# Designing a minibinder against the toxin RelG

The target was the bacterial toxin RelG.

Target sequence: MAAYSIFLKESVRKDLESIPKSDLQRIMVRIGSLADDPRPTGCEKLSGQEKYRLRQGNYRIIYSIQDAELTIWVVKVGHRREVYRS

Starting binder sequence: MSKERKEAWRGLMEFLNALFLEFLGSKDFEEAVSAAIEFLIELLKNDKDIDKKEVLKQLDELEKFIKKNKDASERFKEKYRKLKEALLKLIKQ

Predicted structure:
């Protein structure tokens, strides 16, 4: 089974600026695990798109999967209470 | 962001990807991710706020990790070298 390459969209850099270091560690470990299992237990497919939501503590990781390219793009990381802020 | 910080960011993202693929599931994985987070935190700062001494300290720690993992793939080692080069350019200005 081929492993997936993982990339963070440029806008995610801004998402990460406010995240405490310990949460950032847990988030990046969780993101890294997607390389071997892009659709883990607990992920939620968002309707109408090839996008998925995965929880890590109080944060949500939004990512897309491009199976033909074996590529995952992390497109947003946000606190669950801040989902309405763009 | 300066050209050098943009290149360091790109190098870090490529290094993180290689690190995920190389070490997922190993005992060293979380230690390696922790080291990469230190560079991530520095690169999220404005250019003039980057702490050159901290970057150098973290590069020394990462070098020890790389030497401990001599059997790592050439792909991973190349991504480390590119990241190191980009970070050194960033702090040398």
């Amino acid at each position: 089974m081929a492993a997936y390459s993982i990339f963070l969209k440029e806008s995610v850099r801004k998402d990460l600026e406010s995240i405490p270091k310990s949460d950032l560690q847990r988030i990046m470990v969780r993101i890294g695990s997607l390389a071997d299992d892009p659709r883990p237990t607990g992920c939620e497919k968002l309707s109408g798109q090839e996008k998925y939501r995965l929880r890590q503590g109080n944060y949500r990781i939004i990512y897309s999967i491009q199976d033909a390219e074996l590529t995952i793009w992390v497109v947003k990381v946000g606190h669950r209470r801040e989902v309405y802020r763009s | 962001m300066s050209k050098e910080r943009k290149e360091a960011w790109r190098g870090l993202m490529e290094f993180l990807n290689a690190l995920f693929l190389e070490f997922l599931g190993s005992k060293d994985f979380e230690e390696a991710v922790s080291a990469a987070i230190e560079f991530l935190i520095e690169l999220l700062k404005n250019d003039k706020d980057i702490d050159k001494k901290e970057v150098l300290k973290q590069l020394d720690e990462l070098e020890k990790f790389i030497k401990k993992n001599k059997d790592a793939s050439e792909r991973f080692k190349e991504k480390y070298r590119k990241l190191k080069e980009a970070l050194l350019k960033l702090i040398k200005q």

Every structure and outcome described here was predicted by computation, and none was measured.

## 1. E38Y

E38, in the binder's second helix, formed a salt bridge with target K21. Replacing it with tyrosine gave a variant that scored far below the starting design and could not be placed reliably on RelG. Tyrosine has no negative charge to offer the lysine, so losing the ion pair was the likely cause.

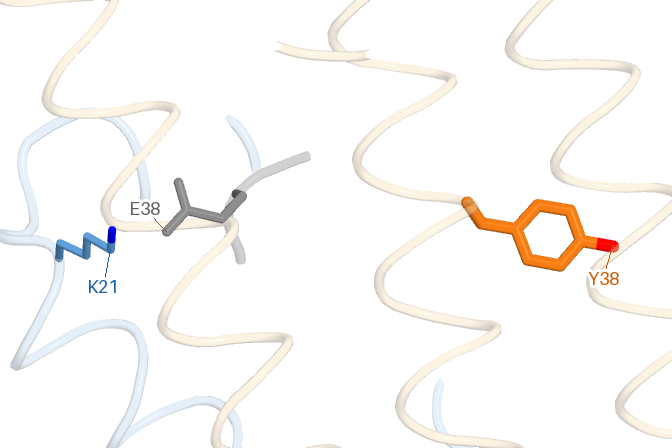
E38Y overlaid on the earlier pose near target K21, with the old side chain gray, the new one orange and target residues blue. The close-ups each come from a single predicted structure, whose polar contacts are dashed; the description keeps to bonds found in a majority of the models.

## 2. L16I + N17L

In the binder's first helix, L16 grazed target M28, while N17 lay against target S5 and hydrogen-bonded to the backbone of I6. The variant scored far below the starting design, with no dependable binding geometry. Leucine's side chain cannot hydrogen-bond to the target's strand, a plausible cost, although L16I may have contributed.

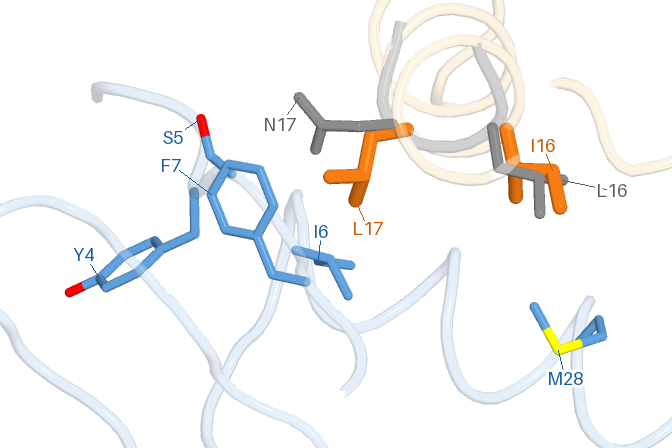
N17L and L16I overlaid on the earlier pose beside target S5, I6 and M28.

## 3. F20Q + F29W + E38L

Binder F20 rested on target I6 and G32, binder F29 touched target V29, and binder E38 paired with target K21. Together the mutations scored far below the starting design and left the complex uncertain. Either removing the ring from a nonpolar patch or removing the salt bridge could explain this, and the bulkier tryptophan was not tested separately.

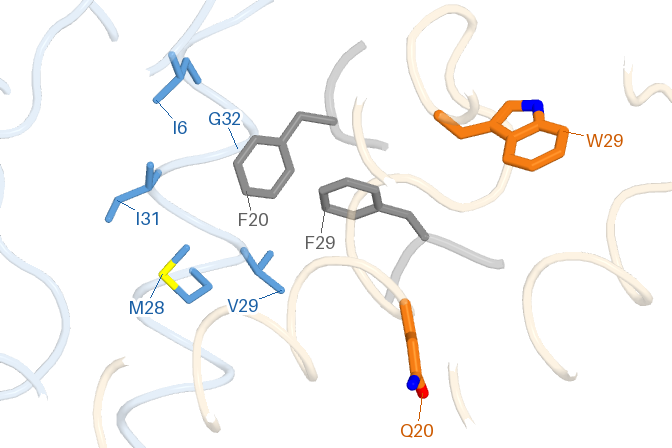
F20Q and F29W overlaid on the earlier pose near target I6, V29 and G32.

## 4. N17L + L21I

Binder N17 supplied the hydrogen bond to the backbone of target I6, and L21, a helical turn away, touched target A3. This pair scored far below the starting design, and no trustworthy arrangement emerged. Its sharing N17L with variant 2 strengthened the suspicion that position 17 needed a polar group, without proving it.

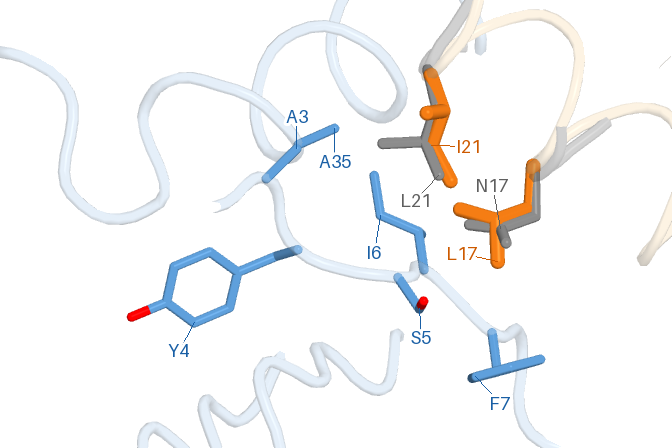
N17L and L21I overlaid on the earlier pose along target A3, S5 and I6.

## 5. W9M + L21F + L44A

Binder W9 lay against target R13, binder L21 against target A3, and binder L44 across target R13, L16 and E17. The result scored far below the starting design, with its placement unresolved. Shrinking both W9 and L44 probably stripped away packing around the target's arginine, though L21F could also have mattered.

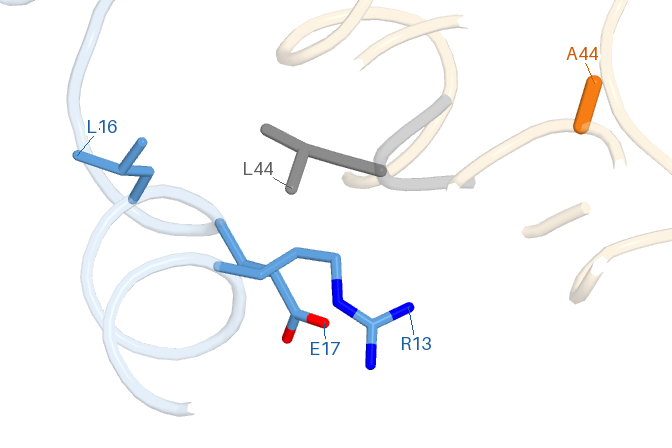
L44A overlaid on the earlier pose facing target R13, L16 and E17.

## 6. I37V + R75K

I37, in the binder's second helix, sat against target L24, Q25 and M28; R75, in its fourth, made no lasting contact with RelG. The variant scored far below the starting design and yielded no credible complex. Both mutations were conservative, and the contacts did not explain so large a drop.

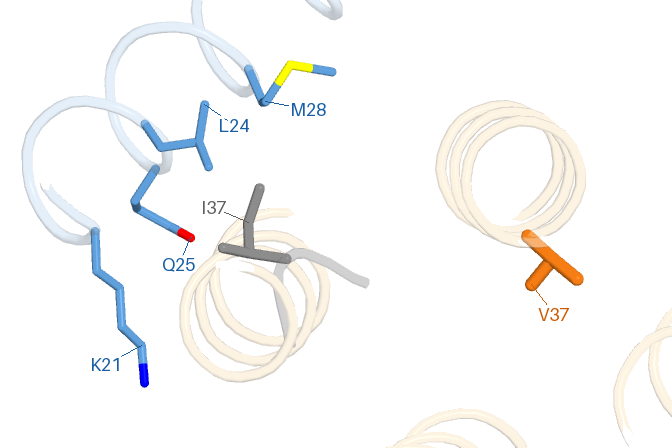
I37V overlaid on the earlier pose beside target L24, Q25 and M28.

## 7. W9Q + E30L

Binder W9 covered part of target R13, whereas binder E30 only brushed target Q25 and V29. With both replaced, the design scored far below the starting one, and its docking was uncertain. An indole ring offers arginine a broad surface that glutamine lacks, making W9Q the likelier cause, though not an isolated one.

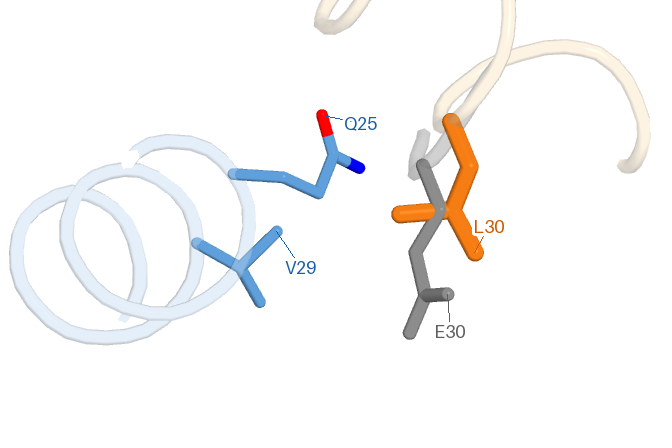
E30L overlaid on the earlier pose near target Q25 and V29.

## 8. I37Y

Binder I37 nestled against L24, Q25 and M28 on a target helix. Tyrosine here scored far below the starting design, and the prediction settled on no reliable orientation. The ring was probably too large for the space between the two helices.

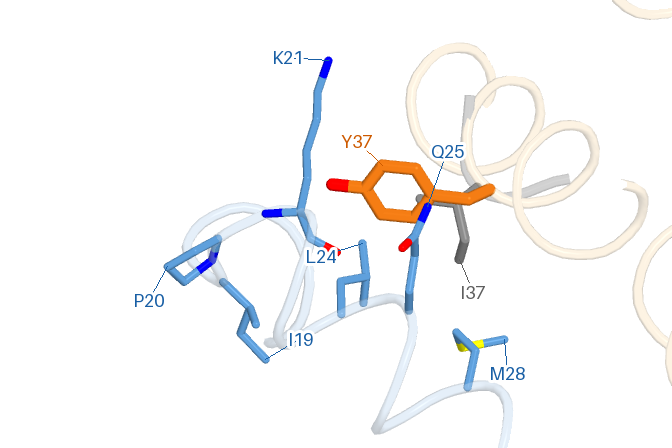
I37Y with target K21, L24, Q25 and M28.

## 9. E30D + L44M

Binder E30 lightly touched target Q25 and V29, and binder L44 spanned target R13, L16 and E17. This variant scored below the starting design. D30 grazed only target Q25, and M44 kept target L16 and E17 but lost R13. Binder L24 also lost target D36, and binder V33 lost target V29, suggesting that the interface had loosened beyond the mutated sites.

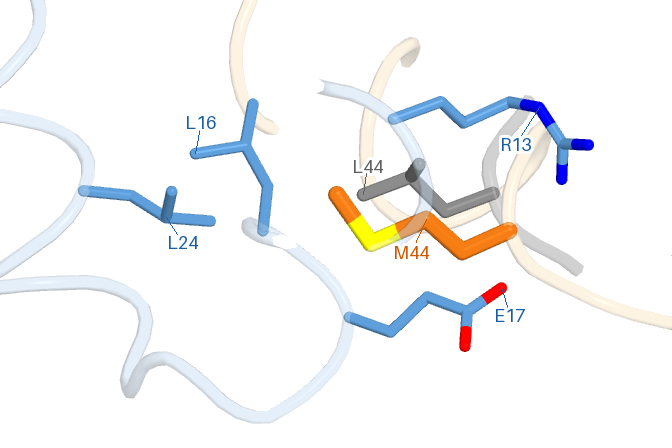
L44M with target R13, L16 and E17.

## 10. F39I

F39, in the binder's second helix, had no persistent contact with the target. Isoleucine in its place scored far below the starting design and left the binding mode undefined. Interface contacts offered no explanation; the phenylalanine may have supported the binder's own fold.

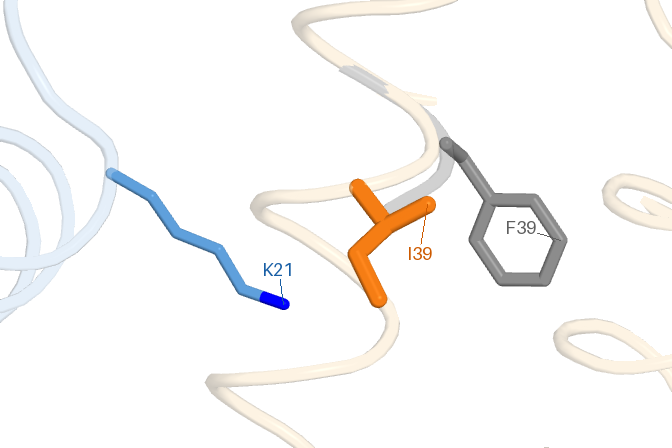
F39I overlaid on the earlier pose, with target K21.

## 11. V33I + E38R + L40I

Along the binder's second helix, V33 touched target V29, E38 paired with target K21, and L40 met target L16 and L24. The combination scored far below the starting design, without a convincing docked structure. Arginine would put a positive charge beside the target's lysine, a likely penalty, while the two isoleucines may have disturbed the packing.

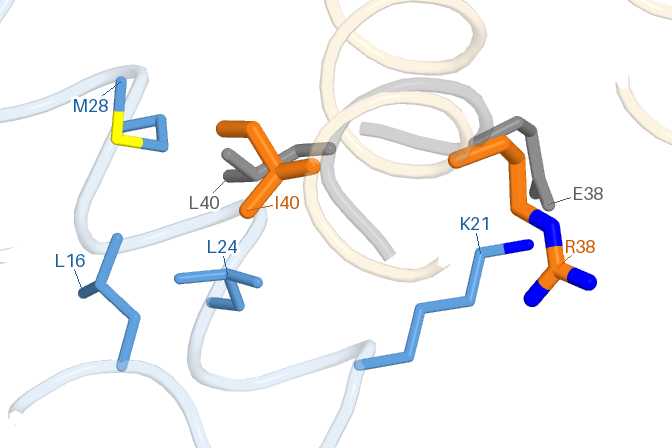
L40I and E38R with target L16, K21 and L24.

## 12. L21M + L44W

Binder L21 contacted target A3, and binder L44 lay on target R13, L16 and E17. Enlarging the latter and swapping the former for methionine scored far below the starting design. M21 shifted to target A2, and W44 retained the leucine's partners, but binder V33 lost target V29 and binder L40 lost target L16. The tryptophan may have propped the helix away from RelG.

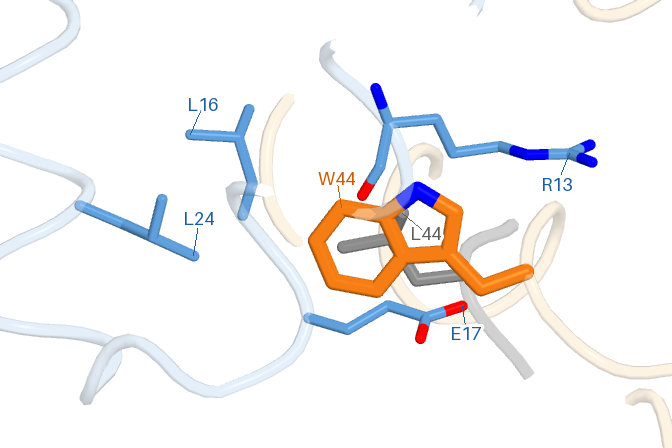
L44W with target R13, L16, E17 and L24.

## 13. N17Y

Binder N17 touched target S5 and hydrogen-bonded to the backbone of I6. This single mutation scored far below the starting design, and the binder found no well-defined position. Tyrosine can donate a hydrogen bond, but its hydroxyl probably lay too far out on a bulky ring to serve the nearby strand.

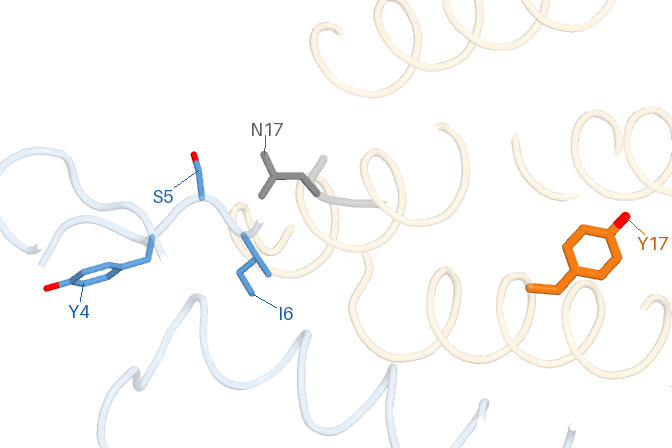
N17Y overlaid on the earlier pose beside target Y4, S5 and I6.

## 14. L21F + E30H + L44Y

Binder L21 met target A3, binder E30 skimmed target Q25 and V29, and binder L44 covered target R13, L16 and E17. Rings at all three positions scored far below the starting design, leaving the modelled complex in doubt. Crowding at position 44 would fit variant 12, but no single mutation could be blamed.

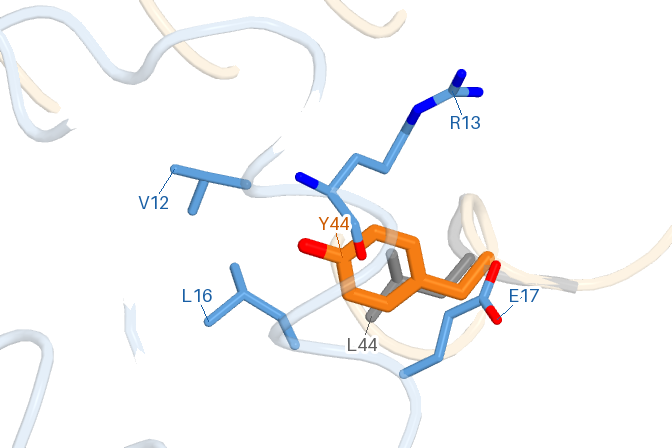
L44Y overlaid on the earlier pose near target R13, L16 and E17.

## 15. L21A + L24S

Binder L21 touched target A3, and L24, in the loop after the binder's first helix, rested on target S33 and D36. The variant scored below the starting design. Neither small replacement kept a steady hold on RelG. Binder E38 gained packing against target K21, which apparently did not make up for the lost surface.

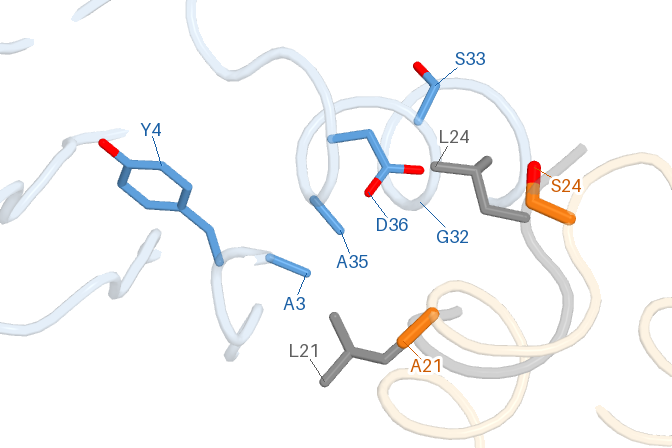
L24S and L21A with target A3, S33 and D36.

## 16. N17S + L21K + I37V

Binder N17 engaged target S5 and the I6 backbone, binder L21 touched target A3, and binder I37 met target L24, Q25 and M28. This variant scored above the starting design and became the best design so far, carrying all three mutations forward.

S17 preserved the bond to the target's I6 backbone, and V37 kept the isoleucine's partners. The binder's new K21 lay along target A3 and Y4 and hydrogen-bonded to S5, as suits a long hydrocarbon stem with a polar tip. Binder F20 gained target M28, binder E38 packed against target K21, and binder R5 no longer sat near the like-charged target R13. Better polar pairing with the strand was a plausible benefit, but the credit could not be divided. Since I37V also appeared in variant 6, its companions evidently mattered.

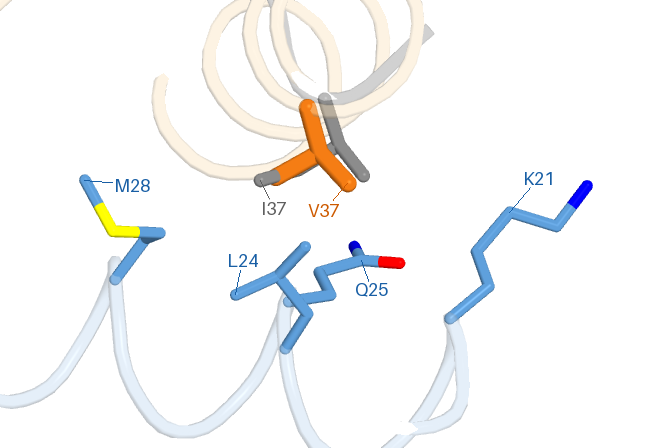
I37V with target K21, L24, Q25 and M28.

## 17. L16F + D71N

Binder L16 scarcely reached target M28, and D71, in a binder loop, had no stable target contact. The pair scored above the best design so far, and both were kept. F16 now packed against target M28, while N71 stayed out of the interface and binder K21 lost target A3. The larger ring probably filled spare room beside the methionine, although an indirect effect of D71N was not excluded.

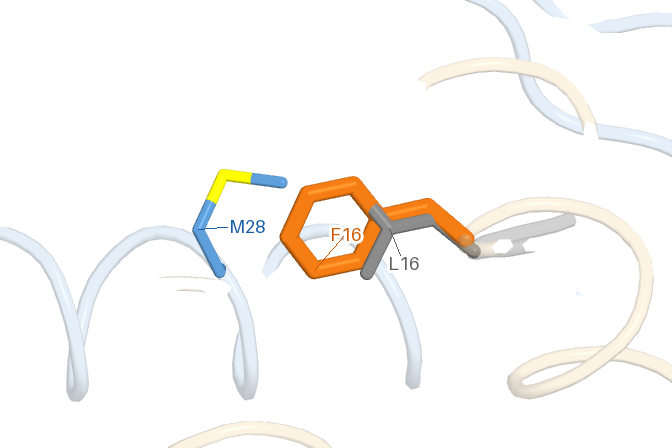
L16F beside target M28.

## 18. M13N

M13, in the binder's first helix, leaned on target L8. Asparagine scored above the best design so far and was retained. N13 touched target F7 and L8 and hydrogen-bonded to the L8 backbone, and binder W9 gained target L8 and E10. The short amide likely satisfied an exposed backbone group on the strand, which methionine could not. The gain came even though binder R5 again approached target R13.

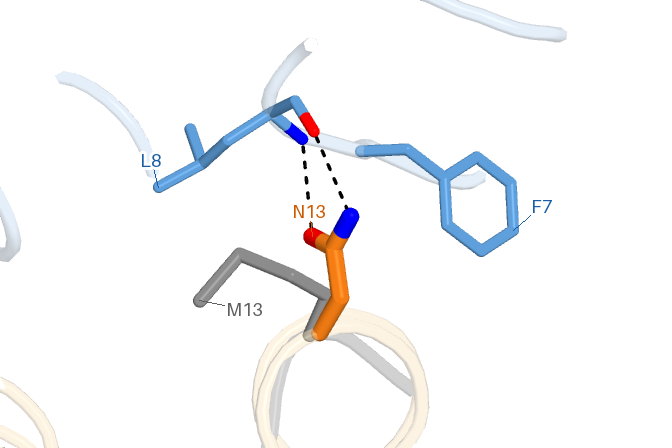
M13N with target F7 and L8.

## 19. N13Q + L24K + D60K

Binder N13 touched target F7 and L8 and bonded to the L8 backbone. Binder L24 lay on target G32, S33 and D36, while D60, in the third helix, had no regular target partner. The variant scored far below the best design so far and was set aside.

Q13 kept the hydrogen bond but lost the packing. Binder K24 still touched target G32 and S33 and formed a salt bridge with D36, and binder I41 gained target L24. However, binder W9 lost target E10, and binder E30 and V33 both lost target V29. The new ion pair apparently could not offset a poorer fit, though each mutation's share remained unknown.

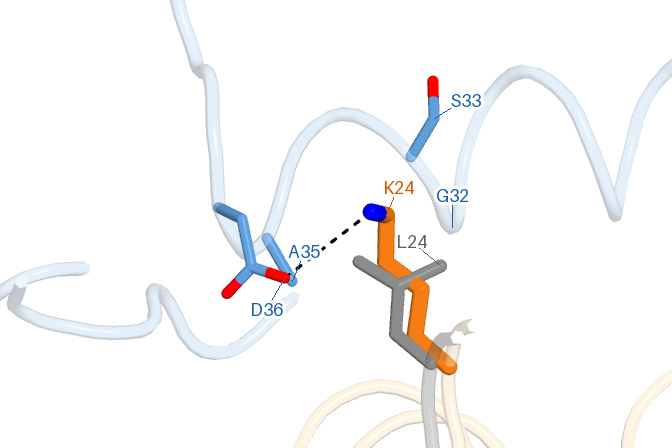
L24K with target G32, S33 and D36.

## The final design

Variant 18 was the best overall, carrying M13N + L16F + N17S + L21K + I37V + D71N. It scored far above the starting design, and its interface was predicted with confidence.

Final binder sequence: MSKERKEAWRGLNEFFSALFKEFLGSKDFEEAVSAAVEFLIELLKNDKDIDKKEVLKQLDELEKFIKKNKNASERFKEKYRKLKEALLKLIKQ

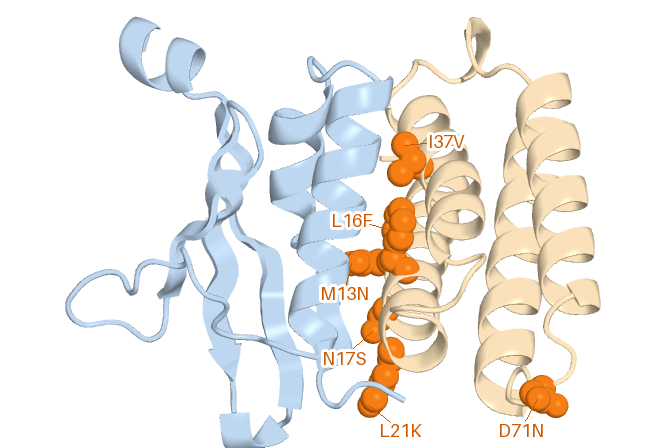
The whole final complex, with the target pale blue, the binder pale orange and side chains that differ from the start as orange spheres.

## What RelG wants from a binder

Along the target's N-terminal strand, the predictions favored polar side chains of suitable reach: asparagine at binder position 13 for the L8 backbone, serine at 17 for the I6 backbone, and lysine at 21 for S5. Only the asparagine's benefit was isolated.

Against the target's helices, they favored closely fitted nonpolar groups: binder F16 and F20 around target M28, a compact valine or isoleucine at 37, and leucines at 40 and 44 near target L16. The best design also kept binder W9 on target R13, binder L24 on target G32, S33 and D36, and binder E38 paired with target K21.

The predictions disfavored tyrosine at binder positions 17, 37 and 38, and isoleucine in place of F39, despite its lack of steady target contact. On less direct evidence, they also argued against leucine at 17, replacing W9 or L44, and gaining a salt bridge at the expense of surrounding packing.